Side-chain substitutions in a minibinder against RuvC

The target is the crossover junction endodeoxyribonuclease RuvC from candidate-phyla bacteria.

Target sequence: MITLGIDPGTAQMGWGIVERKEVAGKKPKVLYVSHGMITTPSTDPLSKRLVVIRDGVADLVSANGVDEIVIERVVFNVNKKSAISVAQAYGVVMLLAGERDLPVYEYNALEAKLHLTGHGRAEKKDVQSSLKTLFKMEKHPTPVHAADALAIALCHIAKTSNLNS

Starting sequence of the 68-residue minibinder: MYEYEITFLVRARRGSYTLEYSFYDPDADKDEVAAREKEKLLRIYKAWFPDIEQEVELLSVKARPRSR

Folding the sequences together gives this model.
Amino acid sequence: MITLGIDPGTAQMGWGIVERKEVAGKKPKVLYVSHGMITTPSTDPLSKRLVVIRDGVADLVSANGVDEIVIERVVFNVNKKSAISVAQAYGVVMLLAGERDLPVYEYNALEAKLHLTGHGRAEKKDVQSSLKTLFKMEKHPTPVHAADALAIALCHIAKTSNLNS
Amino acid sequence: MYEYEITFLVRARRGSYTLEYSFYDPDADKDEVAAREKEKLLRIYKAWFPDIEQEVELLSVKARPRSR
């Protein structure tokens, strides 16, 4: 099962891809696949940037055989200046998932950080360090938005693994 | 095993975006790895938008050996 995590944004959208392999009677094995960014030109009209974001996510879904999307939930009390553009990118991803019959799951950033690091006070560097250890990476995964997207995907897998027989 | 970081510029009639991503691949030949990734993107675009020309331009490819 291939899971695509999304940290939504119009200028920069972070994403991460992991594979869950079921193991009978055990927690699933989680494999790192890739992580990265979709970046749109700030000089383009928003309407065009949203179309391009949709197309870029569609490419990721097809290229990697994505089975499900996990997206960071928009929190109303976060920096209001960016909240509208984040919500617009979020909506585009939800529309694409609906068009493709892909299941979508939502988690807030605090849930993902707590689950990954085991601490309620996780910082961004703690998330990156935990991912490095988990996936045996040479360096912290960068950029931060892509690391956050990996963390959101892992949060979903961990929460749904407790339902396996 | 090699850690790859690739950056593509994807241009189509509807607009453009930069795709930057990292992954692991056993192949040391970074030019061959980048060509495979580019072909993968172009094949997907043809399947989705057969009547639309698109360009995928390699901006950079970096490969680093994974230490043990």
């Amino acid at each position: 099962m291939i899971t695509l995590g999304i940290d939504p944004g119009t200028a920069q959208m972070g994403w991460g891809i992991v594979e869950r392999k079921e193991v009978a009677g055990k927690k699933p094995k989680v494999l790192y696949v890739s992580h990265g960014m979709i970046t749109t030109p700030s000089t383009d009209p928003l309407s065009k940037r949203l179309v391009v974001i949709r197309d870029g996510v569609a490419d990721l879904v097809s290229a990697n055989g994505v089975d499900e999307i996990v997206i960071e939930r928009v929190v109303f009390n976060v920096n209001k200046k960016s909240a509208i553009s984040v919500a617009q990118a979020y909506g585009v991803v939800m529309l694409l998932a609906g068009e493709r019959d892909l299941p979508v799951y939502e988690y807030n950033a605090l849930e993902a950080k707590l689950h990954l690091t085991g601490h309620g006070r996780a910082e961004k560097k703690d998330v990156q360090s935990s991912l490095k250890t988990l996936f045996k990476m040479e360096k912290h995964p960068t950029p931060v938005h892509a690391a956050d997207a990996l963390a959101i995907a892992l949060c979903h897998i961990a929460k749904t693994s407790n339902l396996n027989s | 095993m090699y850690e790859y970081e690739i950056t593509f510029l994807v241009r189509a009639r509807r607009g453009s975006y930069t795709l930057e991503y990292s992954f692991y691949d056993p192949d040391a030949d970074k030019d061959e790895v980048a060509a495979r990734e580019k072909e993968k993107l172009l094949r997907i675009y043809k399947a989705w938008f057969p009547d639309i020309e698109q360009e995928v331009e390699l901006l950079s490819v970096k490969a680093r050996p994974r230490s043990r």

All structures and binding effects described here are computed rather than measured, and may be mistaken.

The first mutant, Tyr45Phe, alters a binder helix residue that lies against target Asp59 and hydrogen bonds to it. Predicted binding is much weaker than for the starting design, which remains the reference. No reliable complex is modelled. Removing the hydroxyl may leave a wholly nonpolar ring beside a carboxylate that prefers polar company.

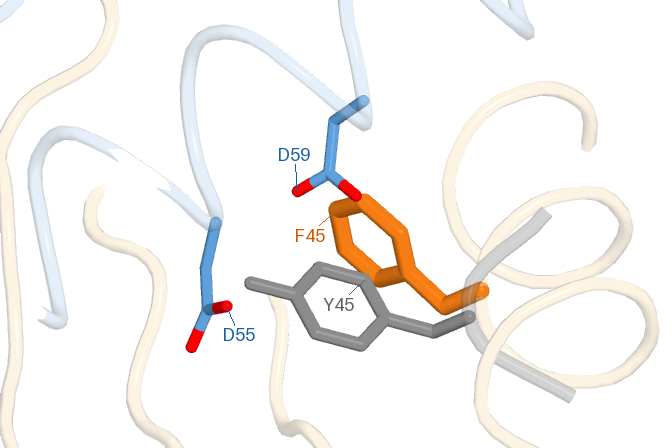
Tyr45Phe near target Asp55 and Asp59, with the old side chain gray, the new one orange and target residues blue. Each close-up shows one of several predicted models, with close polar atoms joined by dashes; some don't hold up in repeat predictions, and the text doesn't count them.

Ser16His changes a residue on the binder's second strand that only grazes target Pro41 and Val52. The mutant underperforms in silico and is set aside. Its placement on the target is uncertain, but an imidazole may be too bulky for the space that serine occupies.

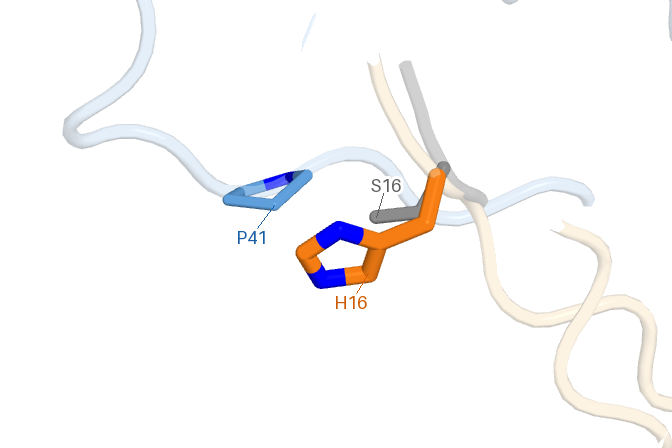
Ser16His beside target Pro41.

Tyr17Glu replaces a ring that rests on target Ile38, Val52 and Gly56 and hydrogen bonds to Asp59. The substitution is computed to be strongly unfavorable, and no dependable binding mode emerges. Glutamate probably fails to cover this nonpolar patch while also bringing negative charge toward the aspartate.

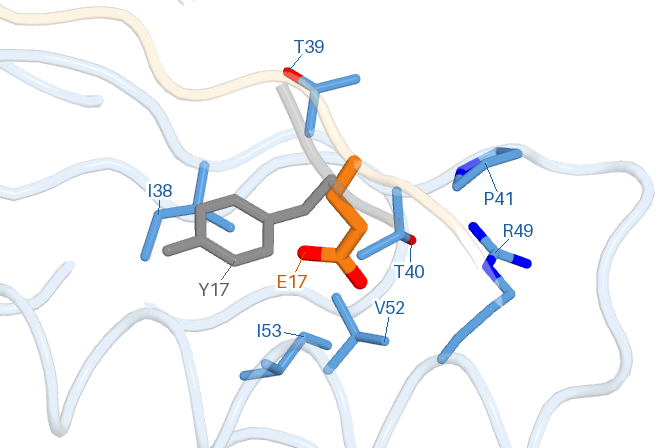
Tyr17Glu drawn on the reference pose, among target residues including Ile38, Pro41 and Val52.

Tyr45Asn returns to the helix tyrosine that contacts and hydrogen bonds to target Asp59. This mutant is predicted to bind much more tightly and becomes the reference. Asparagine makes only marginal contact with the aspartate, so new contacts do not explain the gain. Taken with the phenylalanine result, it suggests that a compact polar side chain suits the site and that the tyrosine's hydrogen bond is dispensable.

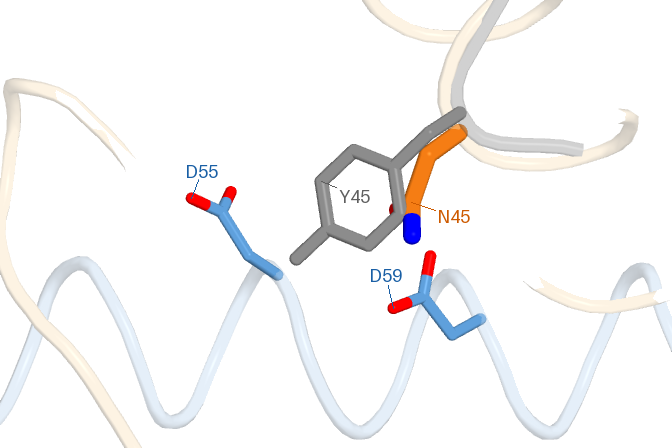
Tyr45Asn near target Asp55 and Asp59.

In Thr18Tyr, the original residue pairs with target Thr39 through a backbone hydrogen bond. Predicted binding is essentially unchanged, and threonine is retained. Tyrosine preserves the bond and adds contact with the same target residue, which suggests that the main chain does the useful work here.

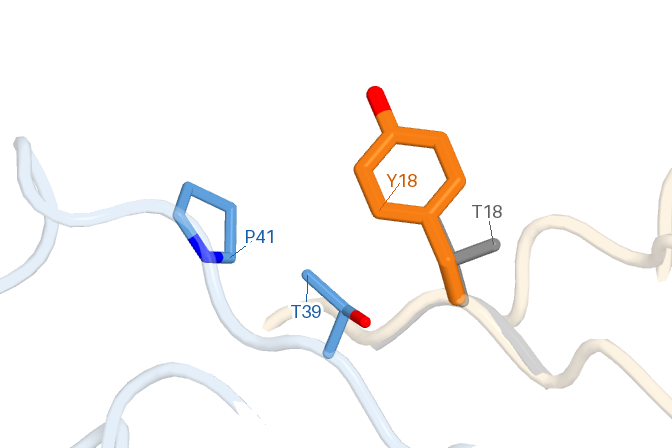
Thr18Tyr with target Thr39 and Pro41.

Leu19Ser shortens a second-strand side chain that sits against target Trp15. The mutant underperforms severely in silico, with no trustworthy bound arrangement. A small hydroxyl-bearing residue is probably a poor replacement for leucine as a hydrophobic cover for the indole.

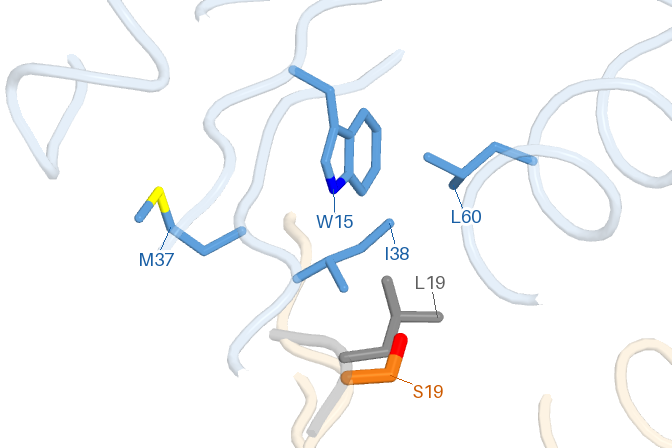
Leu19Ser drawn on the reference pose, with target Trp15, Met37, Ile38 and Leu60.

Tyr17Ser/Tyr24Met/Arg68Tyr changes three binder residues together. Tyr17 covers target Ile38, Val52 and Gly56 and bonds to Asp59, Tyr24 leans on target Tyr32, and Arg68 skims target residues 136 to 138. Predicted binding is far weaker, and none of the three is kept. Ser17 scarcely reaches the target, Met24 maintains the contact with target Tyr32, and Tyr68 only brushes target Lys136. Binder Glu3 also meets target Met137 and the Glu138 backbone, bringing like charges close. Loss of the Tyr17 ring is a plausible cause, given Tyr17Glu, although this mutant does not isolate it.

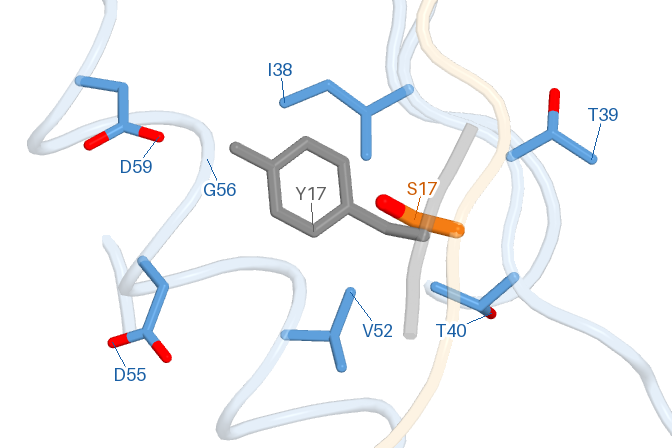
Tyr17Ser among target residues including Ile38, Val52, Gly56 and Asp59.

Tyr21Leu alters the other second-strand residue lying on target Trp15. It is computed to be favorable and is carried forward. Leucine keeps that contact, while binder Glu20, Ser22 and Tyr24 gain packing against target Met37, His35 and Met137, respectively. Hydrogen bonds to target Ser34 and Ser62 and a contact with Ala63 are lost. The smaller hydrophobic side chain may let the strand settle more closely.

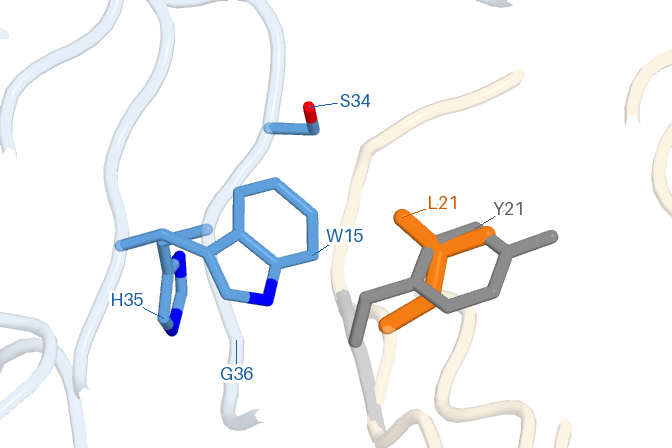
Tyr21Leu with target Trp15, Ser34, His35 and Gly36.

Arg66Ser, on the binder's third strand, replaces a residue that hydrogen bonds to the backbone of target Lys136 and touches Glu138. The mutant is predicted to bind more weakly, so the reference stands. Serine still touches the glutamate but lacks the hydrogen bond, presumably because it is too short. That loss may outweigh a new salt bridge from binder Glu5 to target Lys139, though contacts around the binder helix also shift.

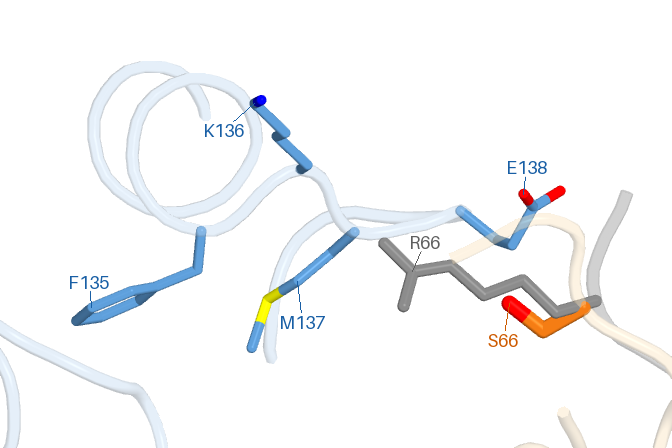
Arg66Ser beside target Phe135, Lys136, Met137 and Glu138.

Ala12Ser adds a hydroxyl to a first-strand residue with no persistent target contact. The computed effect is neutral, and the mutant is not adopted. Serine likewise stays clear of the target, and the loss of some packing by binder Ile44 and Phe49 carries no evident cost.

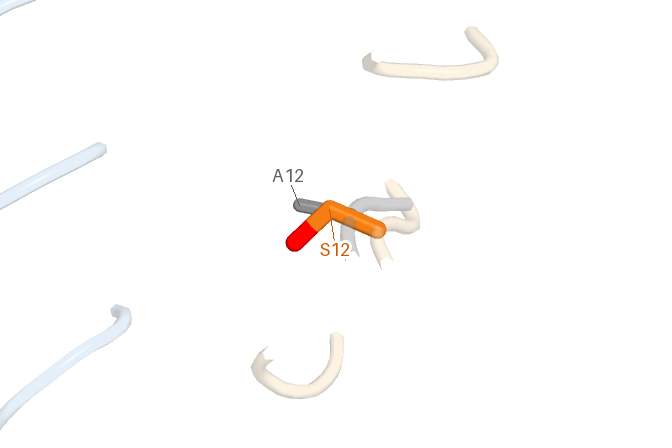
Ala12Ser, with no target residue near enough to be drawn.

Thr18Ile/Leu21Met/Ser67Asn involves the backbone partner of target Thr39, the leucine on target Trp15, and a tail serine that hydrogen bonds to target Glu138. The combination performs about as well as the reference in silico and is not kept. The first two contacts survive, while Asn67 nearly loses touch with the glutamate. New salt bridges from binder Glu3 and Glu5 to target Lys139 may compensate, but the individual effects cannot be separated.

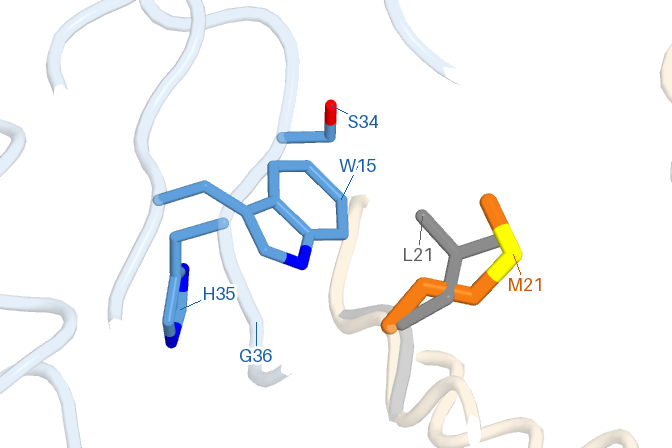
Leu21Met with target Trp15, Ser34, His35 and Gly36.

In Ile44Ala/Asn45His/Arg66Ser, the outgoing isoleucine touches target Asp59, the asparagine has no lasting contact, and the arginine engages target Lys136 and Glu138. This mutant outperforms the reference in silico and replaces it. Ala44 fits against target Asp59, Ser62 and Ala63, His45 contacts and hydrogen bonds to target Asp59, and Ser66 retains only the glutamate contact. Binder Trp48 and Phe49 trade some of their contacts for target Arg54, Asp55 and Ala58. Since Arg66Ser alone is computed to be unfavorable, the gain probably comes from one or both helix substitutions, perhaps through a closer fit and a polar partner for the aspartate.

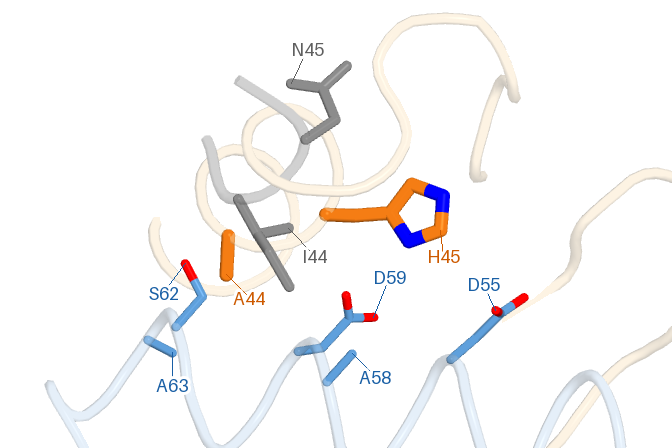
Ile44Ala/Asn45His facing target Asp55, Ala58, Asp59, Ser62 and Ala63.

Arg14Leu removes the charge from a binder loop residue resting on target Val51. Predicted binding is about the same, and arginine stays. Leucine reaches the same valine, and binder Glu3 gains contact with target Lys139. Nonpolar contact, which either side chain can supply, may be sufficient here.

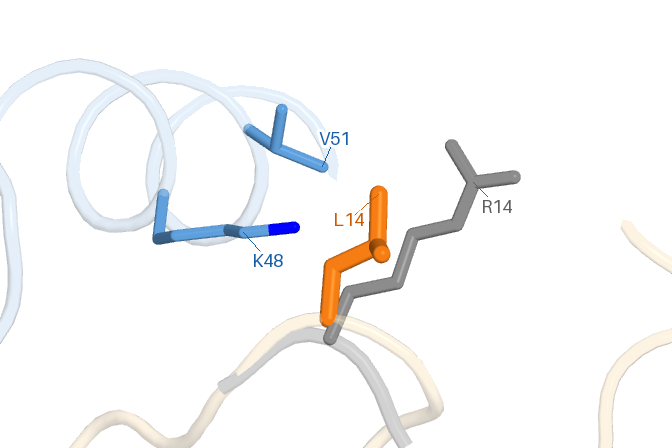
Arg14Leu near target Lys48 and Val51.

Leu41Arg puts a positive charge at a helix position that contacts target Asp59. The substitution is computed to be neutral and is left out. Arginine forms no salt bridge with the aspartate and only grazes target Leu60, Ala63 and Asn64, while binder Tyr24, Ala44 and Phe49 shed contacts. Proximity to an opposite charge is apparently not enough to help.

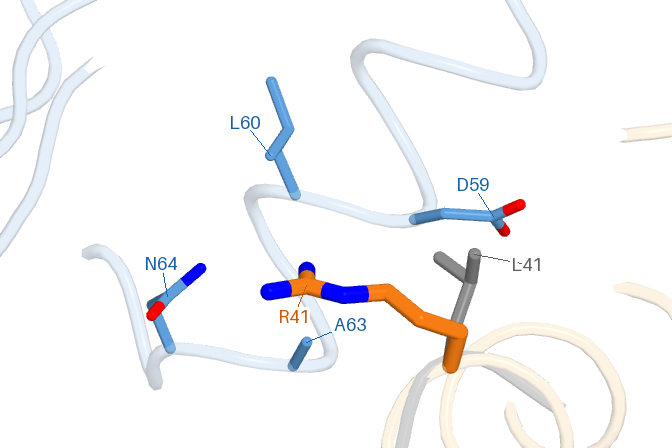
Leu41Arg with target Asp59, Leu60, Ala63 and Asn64.

Ala12Ser is now made in the current reference, where the alanine again has no stable contact with the target. This time predicted binding is stronger, and the mutant becomes the reference. Serine makes no steady contact either, and binder Ala44 loses its packing against target Asp59. The contacts explain neither the gain nor the difference from the earlier result.

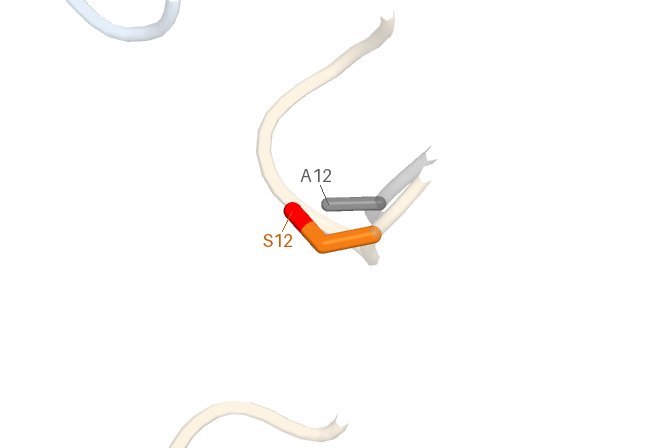
Ala12Ser on the binder, with no target residue within drawing range.

Ser22Lys lengthens a residue that lies against target His35 and makes backbone hydrogen bonds to it and to Tyr32. The mutant is level with the reference in silico and is not retained. Lysine preserves these interactions and adds hydrogen bonds to target Thr142, whose benefit may be offset by the cost of ordering and desolvating a flexible side chain.

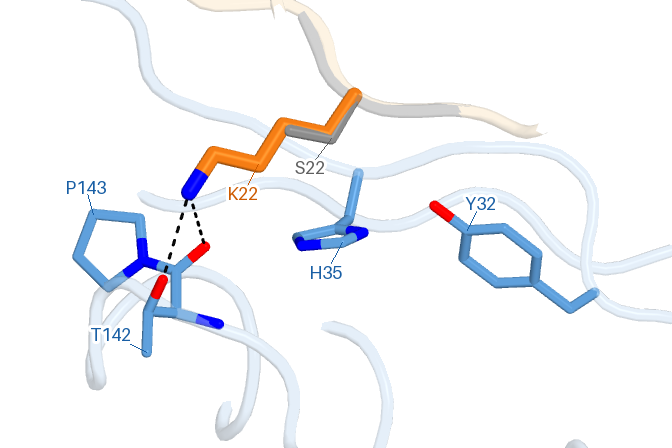
Ser22Lys among target Tyr32, His35, Thr142 and Pro143.

Thr18Ile/Ala44Gly/Trp48Phe alters the threonine paired with target Thr39, the alanine against target Ser62 and Ala63, and the tryptophan spanning target Ala58, Val61, Ser62 and Arg100. Predicted binding hardly changes, so the reference is kept. Backbone hydrogen bonds persist at all three positions, Gly44 loses the alanine's packing, and Phe48 covers the same residues as tryptophan. A smaller aromatic ring seems adequate, at least in this combination.

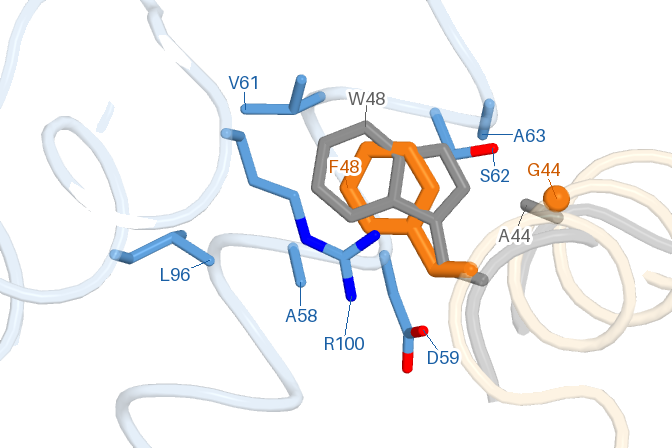
Ala44Gly/Trp48Phe with target residues including Ala58, Val61, Ser62, Ala63 and Arg100.

The best design of the series carries Ala12Ser/Tyr21Leu/Ile44Ala/Tyr45His/Arg66Ser relative to the start. It is predicted to bind much more tightly than the starting design, and its interface is modelled with confidence.

Final sequence: MYEYEITFLVRSRRGSYTLELSFYDPDADKDEVAAREKEKLLRAHKAWFPDIEQEVELLSVKARPSSR

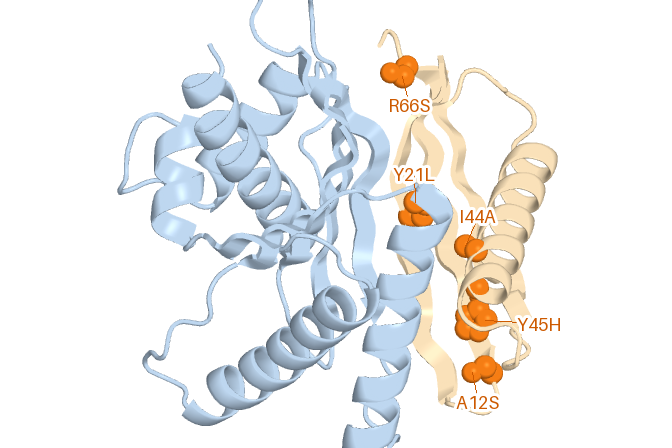
The final complex, with the target pale blue, the binder pale orange and side chains that differ from the start as orange spheres.

The predictions favor a binder whose second strand pairs, through the backbone of positions 18, 20 and 22, with target Thr39, Met37 and His35. Larger side chains at 18 and 22 add little. The important side chains appear to be Tyr17, which covers target Ile38 and Val52 while bonding to Asp59, and the hydrophobic residues at 19 and 21 on target Trp15, with leucine preferred over tyrosine at 21.

On the binder helix, the favored arrangement combines a small residue at 44, a polar histidine or asparagine at 45 near target Asp59, and an aromatic ring at 48. The binder's tail adds contacts with target residues 135 to 139, where arginine at 66 is preferred in isolation even though the best design carries serine. Serine at 12 helps in only one background, for unclear reasons. The predictions argue against histidine at 16, an acidic or probably a very small residue at 17, a small polar residue at 19, and a purely nonpolar ring at 45.